# Mutating a minibinder against a DJ-1 family protein

Target, a DJ-1 family protein from the Terrabacteria group: MEASIFLADGVEECEALLVVDLCRRAGIEIQTVAVNDRSGEAARTIHSSHKVSIICDTHLDDYQTAGEKILVVPGGLPGVNNLKANQKLSEILKAQGASAGRLAAVCAGPTVLGNLGLLDGKRATVFPGFDDGLGAAKYEDVPTVVDGQVITGRALGAGIEFALQIVTALRDKETAAKVAKQIVYPAIG

Starting binder, 67 residues: QFSYNYLFALWEDFYEAIENGDVEAVEETAEELLEYLESFGNPGFYYFIEYIYEELEEFREELEANQ

The site centred on a hydrophobic patch made of target L77, P78, F127 and F130. Around it lay the target's polar N81, N82, K84 and D132, with H50 and K51 at another edge. The binder covered it with its amino-terminal loop and helices 1 and 3.

Nothing here was measured; all structures and effects are computed predictions. Each candidate was made from, and compared with, the parent sequence, meaning the best design up to that point.

## The edges of the site

The first candidate, F2T, replaced a loop phenylalanine that lay against target G129 and F130. The sequence containing it was predicted to bind more loosely and was dropped. No reliable pose emerged, but threonine is probably too short and polar to cover that surface as the ring did.

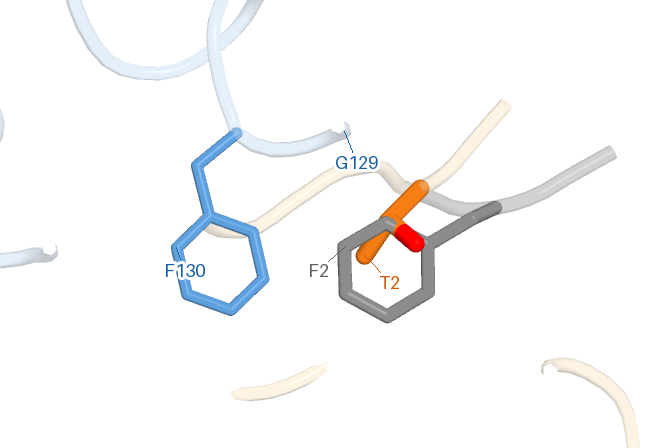
F2T beside target G129 and F130, with the old side chain gray, the new one orange and target residues blue. These views use one predicted model apiece and draw its polar contacts as dashes; a bond that most other predictions lack is treated as absent in the text.

Y51Q changed a helix 3 tyrosine that rested on target G10 and P78. Our model suggested that it hindered recognition, and the tyrosine stayed. The binder's placement became uncertain. Glycine and proline offer surfaces that suit a flat ring, and a flexible amide may be a poor substitute.

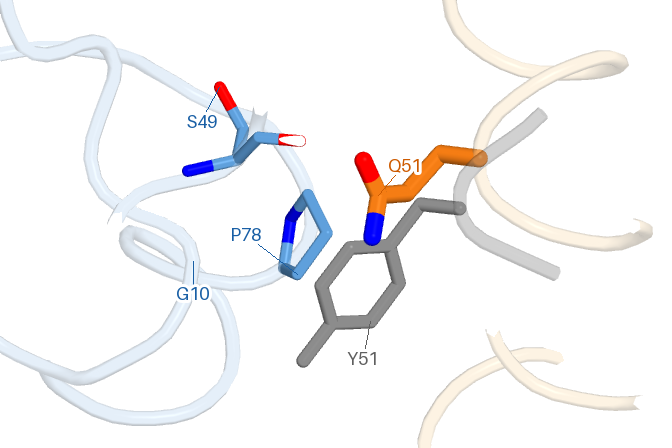
Y51Q with target G10, S49 and P78.

Next came Y4M in helix 1. The tyrosine touched target L77, K84, T111 and F130 and hydrogen-bonded to N81 and K84. Binding rose in the model, and this became the parent sequence. Methionine kept target L77, T111 and F130, along with a backbone hydrogen bond to D132, but gave up N81 and K84. Binder F45 also reached target L77, while binder F2 left target G129. A flexible, nonpolar side chain apparently fitted well enough to outweigh the lost hydrogen bonds.

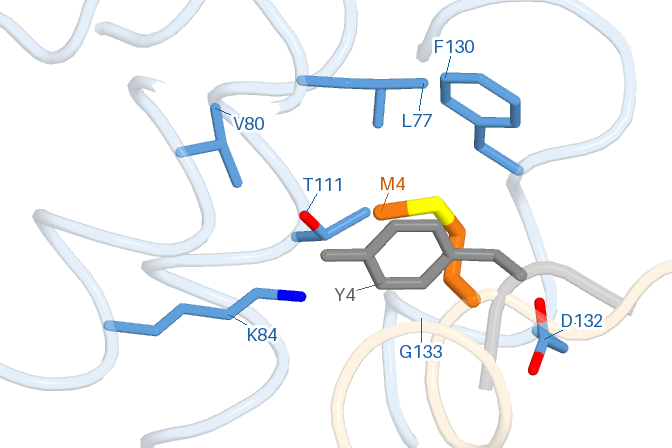
Y4M among target L77, K84, T111, F130 and D132.

## Around target L77 and P78

L7F/F45Y altered two neighbours of target L77, of which binder F45 also met target F130. Predicted affinity decreased sharply, and the pair was discarded. With no dependable pose, I could not separate crowding at position 7 from the cost of bringing a hydroxyl into a hydrophobic contact at 45.

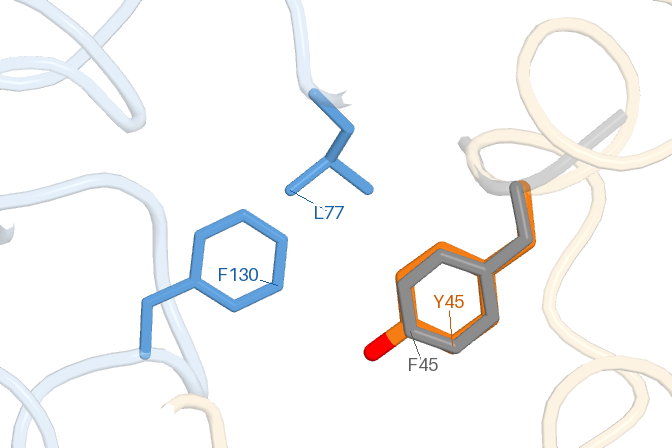
F45Y laid onto the parent's pose, with target L77 and F130.

L7I/Y51P changed the leucine on target L77 and the tyrosine on target P78. This sequence was expected to bind far more loosely and went no further. It could not be docked with confidence. I suspected the proline, which removes the ring and disrupts helical hydrogen bonding, but neither mutation was tested alone.

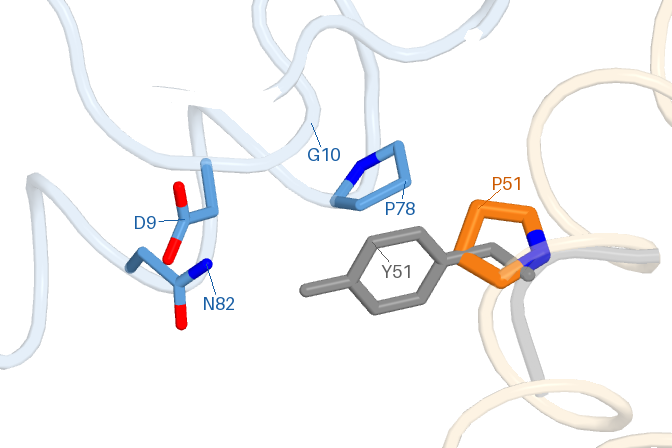
Y51P superposed on the parent's pose, near target D9, G10, P78 and N82.

Y47D replaced a helix 3 tyrosine that leaned on target H50. The model suggested that recognition was unaffected, and the parent sequence stood. Aspartate stayed against the histidine and added a hydrogen bond to it, so a polar interaction seemed a fair exchange for the ring.

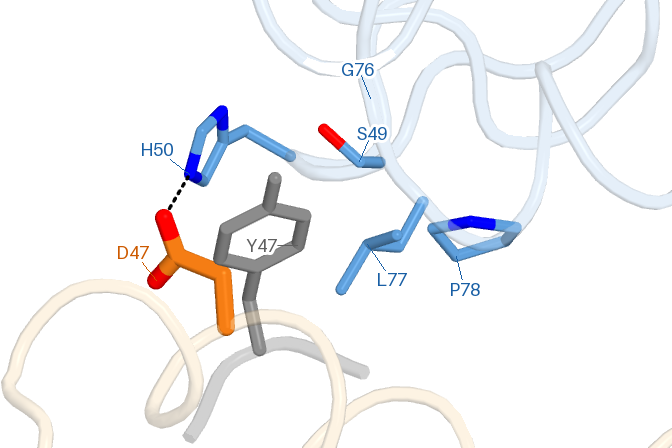
Y47D beside target S49, H50 and P78.

With F48M, the residue in question was a phenylalanine seated on target L77 and P78. Modelled binding held steady, so the mutation was not kept. Methionine preserved both contacts, and binder Y51 gained a hydrogen bond to target N82. The position did not appear to need an aromatic ring.

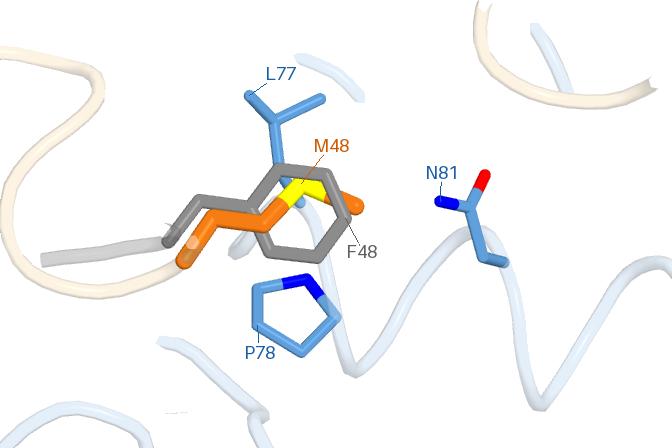
F48M against target L77, P78 and N81.

F48W put a larger ring over the same two target residues. Computed affinity decreased, and the candidate was set aside. Its pose was unresolved, though an indole may simply be too bulky between the helix and the patch.

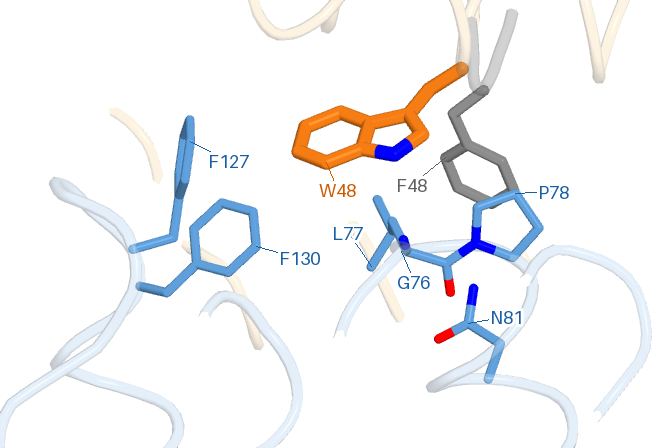
F48W with target L77, P78, F127 and F130.

F2N/W11Y changed the loop residue on target F130 and a helix 1 tryptophan that, in this parent, touched target N81. The sequence was predicted to bind more loosely and was rejected. There was no trustworthy structure to inspect. The result agreed with F2T, although the smaller ring at 11 could also have contributed.

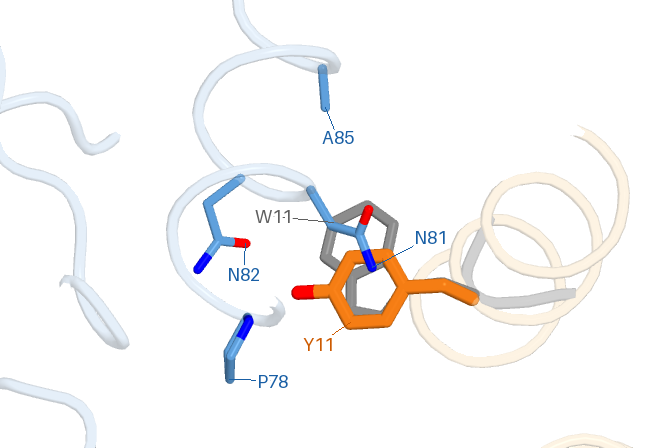
W11Y placed on the parent's pose, near target P78, N81, N82 and A85.

F48V returned to the phenylalanine over target L77 and P78. Our model suggested greatly enhanced recognition, and this candidate became the parent sequence. Valine itself touched only target L77, but helix 1 made new contacts: binder F8 with target V80, binder W11 with target L77, and a hydrogen bond from binder Y15 to target N82. A small side chain probably let the binder settle more closely, which would fit tryptophan faring worse and the long methionine making no difference.

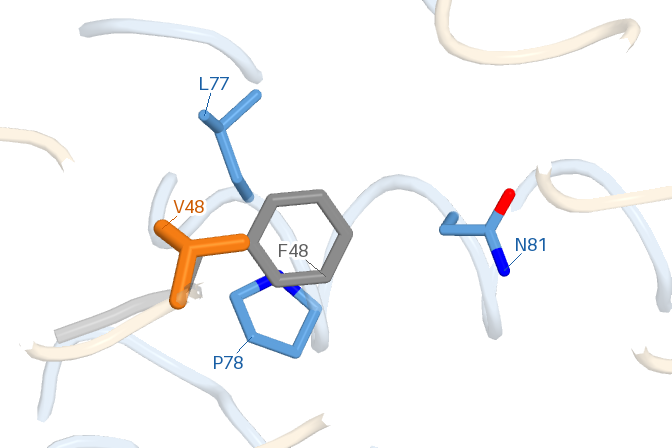
F48V beside target L77, P78 and N81.

## Helix 1 and the polar rim

L7Q put an amide in place of the leucine touching target L77. Binding dropped steeply in the model, and the parent sequence was retained. No convincing pose was found. With its neighbours unchanged, glutamine may have been a poor partner for the target's leucine.

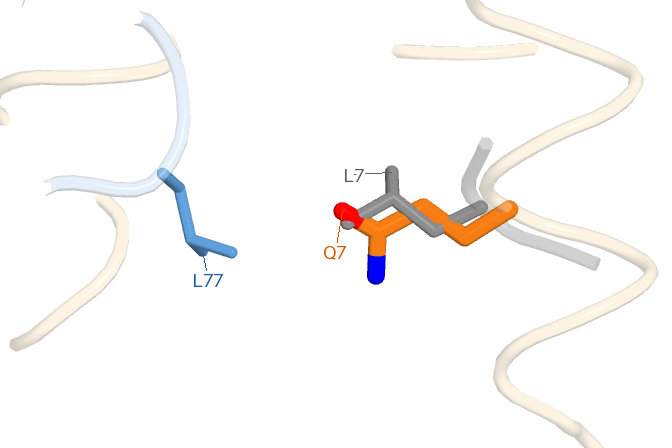
L7Q laid onto the parent's pose beside target L77.

L7Q/W11F combined that mutation with a change to the tryptophan spanning target L77, P78 and N81. Predicted affinity was maintained, and the pair was not adopted. Binder Q7 touched target L77 and hydrogen-bonded to N81, while binder F11 met target P78, N81 and N82. Binder M4, Y47 and Y51 reached target G133, G76 and S49, respectively, but binder S3 and N5 lost their hydrogen bonds to target D132. The binder seemed to have shifted, perhaps because the smaller ring let glutamine find a polar partner.

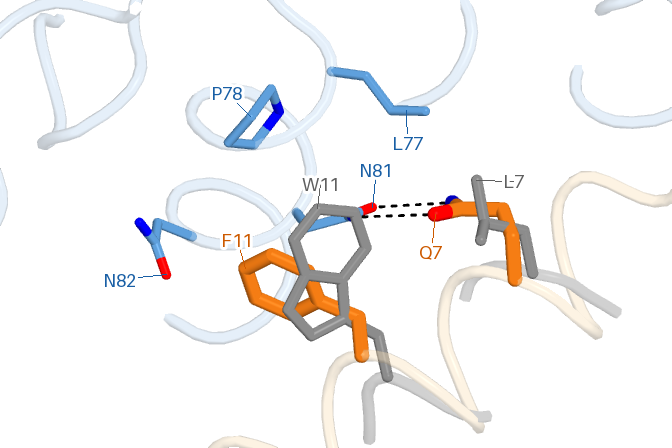
L7Q/W11F with target L77, P78, N81 and N82.

W11F then appeared alone, again replacing the indole over target L77, P78 and N81. This sequence was computed to bind much more loosely and was dropped. Phenylalanine kept only target N81, and binder Y15 lost its bond to target N82, although binder V48 gained target P78. The smaller ring apparently could not span the patch while leucine occupied position 7. Two mutations that were each costly alone had thus compensated for one another.

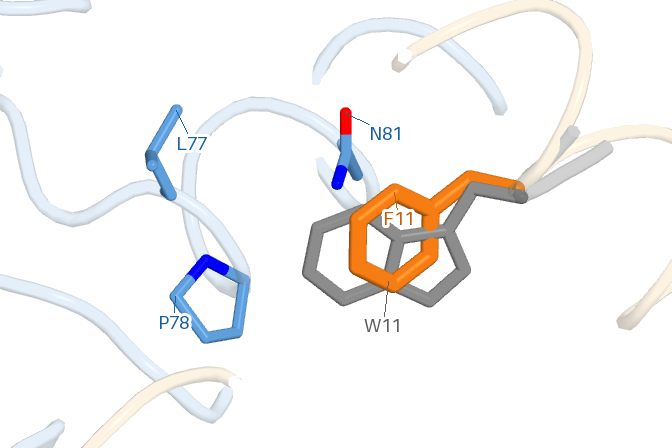
W11F near target L77, P78 and N81.

Across the site, E54D shortened a helix 3 glutamate that formed a salt bridge with target K51. The model suggested no effect on recognition, and glutamate stayed. Aspartate kept the bridge, while binder V48 gained target P78 and binder N5 lost some packing against target D132. The flexible lysine could presumably reach either acid.

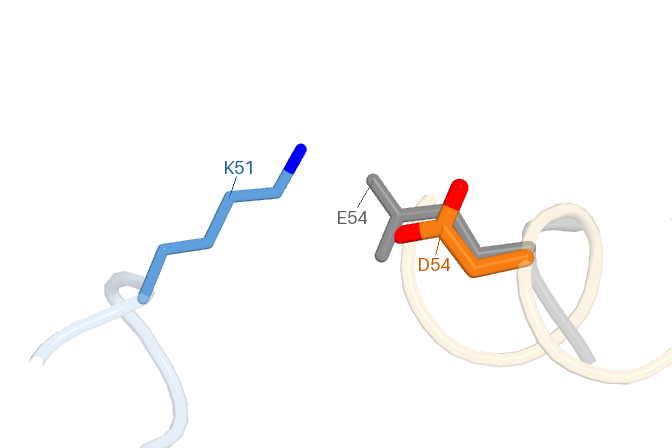
E54D opposite target K51.

Back on helix 1, F8L replaced a ring lying across target V80, N81 and K84. Modelled binding fell, so it was not carried forward. Leucine held target N81 and K84 but missed V80, and binder W11 lost target L77. The broader ring probably covered this rim better and helped to seat its neighbour.

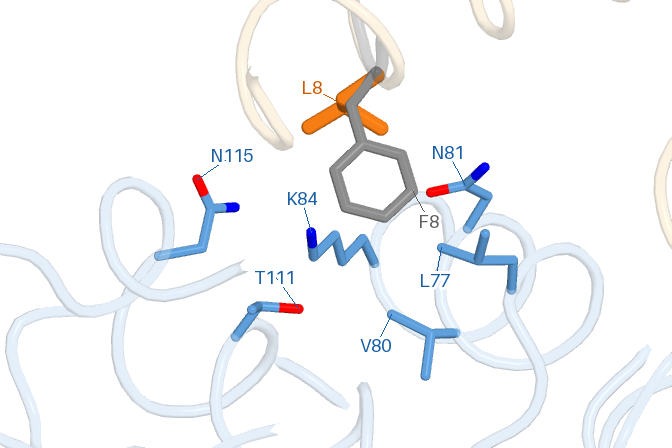
F8L among target L77, V80, N81 and K84.

W11F/E19K paired the loss of the indole on target L77, P78 and N81 with a charge reversal at a residue that had no steady target contact. Predicted affinity decreased greatly, and the parent sequence stood. Binder K19 found no lasting partner, and F11 again kept only target N81. Binder V48 gained target P78, but binder F8, Y15 and Y47 lost target V80, N82 and P78, respectively. W11F alone seemed enough to explain the decline.

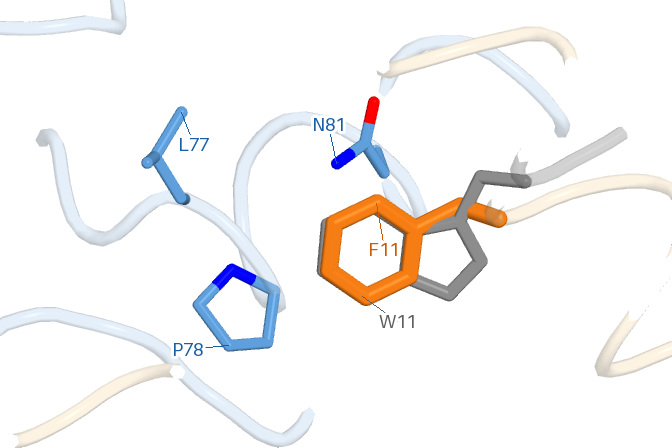
W11F from the W11F/E19K candidate, with target L77, P78 and N81.

## Along helix 3

G44V/Y47D changed a glycine with no persistent target contact and a tyrosine that by now touched target S49, H50 and P78 and hydrogen-bonded to the L77 backbone. The sequence containing both was predicted to bind more tightly and became the parent sequence. Binder V44 reached target F127, and binder D47 hydrogen-bonded to target H50. Binder W11 gained a hydrogen bond to target N82, binder V48 met target P78, and binder F8 traded target V80 for A85. Binder L7 and N5 drew back from target L77 and D132, respectively. The new hydrophobic contact was a plausible source of the gain, but Y47D had been neutral only in an earlier parent, and G44V was never tested alone.

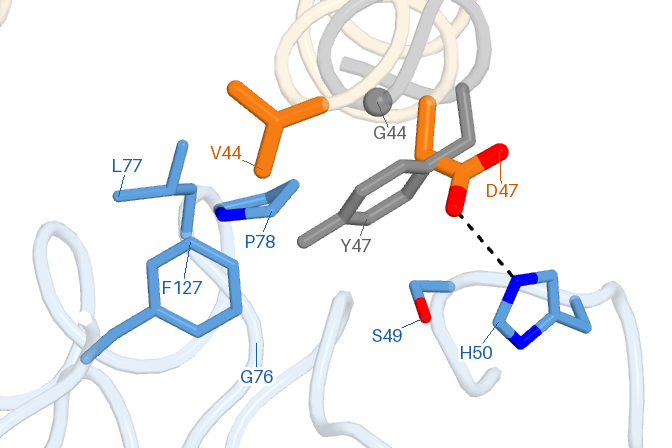
G44V/Y47D with target S49, H50, P78 and F127.

L7Q/V48F changed a leucine that now only grazed target L77 and N81, together with the valine on target L77 and P78. Our model suggested severely hindered recognition, and the pair was discarded. The complex could not be placed reliably. Both changes ran against earlier single-mutation results, so either or both may have been responsible.

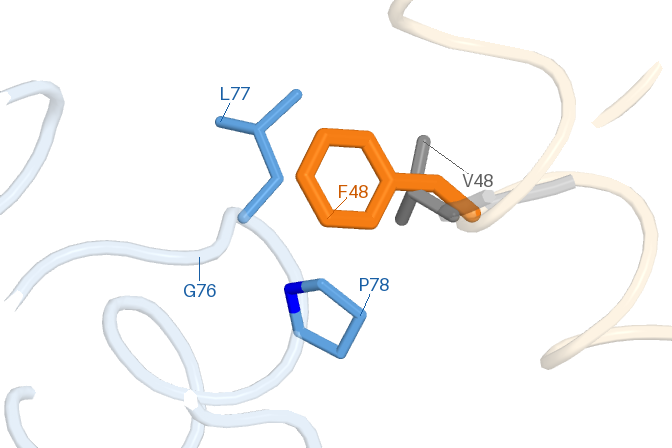
V48F superposed on the parent's pose, with target G76, L77 and P78.

## What this target wants

The best design carried Y4M/G44V/Y47D/F48V. It was predicted to bind far better than the starting binder, with a confidently modelled interface.

Final binder: QFSMNYLFALWEDFYEAIENGDVEAVEETAEELLEYLESFGNPVFYDVIEYIYEELEEFREELEANQ

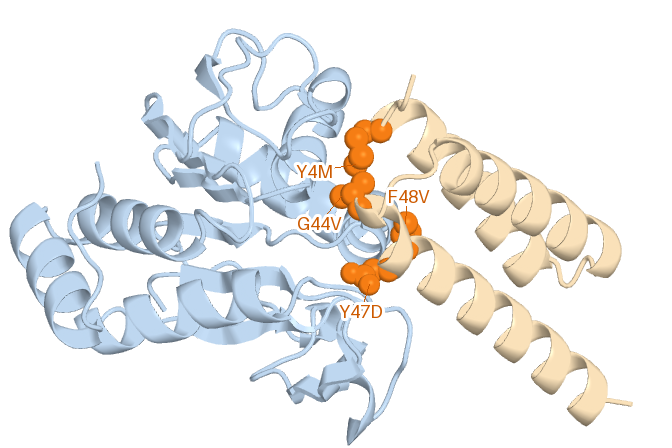
The final complex, with the target pale blue, the binder pale orange and the side chains that differ from the start as orange spheres.

The predictions favored closely fitted hydrophobic side chains over the target's central patch. That meant methionine at binder position 4 against target L77, T111 and F130, and above all a small valine at 48 on target L77 and P78. Binder F45 and V44 completed the cover on target F130 and F127, though neither was tested in isolation.

Around that centre, the predictions favored broad rings: binder F2 on target F130, binder F8 along target N81 and K84, binder W11 across target P78, N81 and N82, and binder Y51 over target G10 and P78. The polar edges were more tolerant. Either acid served at binder position 54 opposite target K51, which binder E50 also bridged, and aspartate at 47 paired with target H50. Binder S3, M4 and N5 hydrogen-bonded to target D132.

The predictions argued against bulky aromatics at 48, polar replacements for the rings at 2 and 51, and a smaller side chain at 8. Binder L7 and W11 were best considered together, since L7Q and W11F were each costly alone and only broke even as a pair.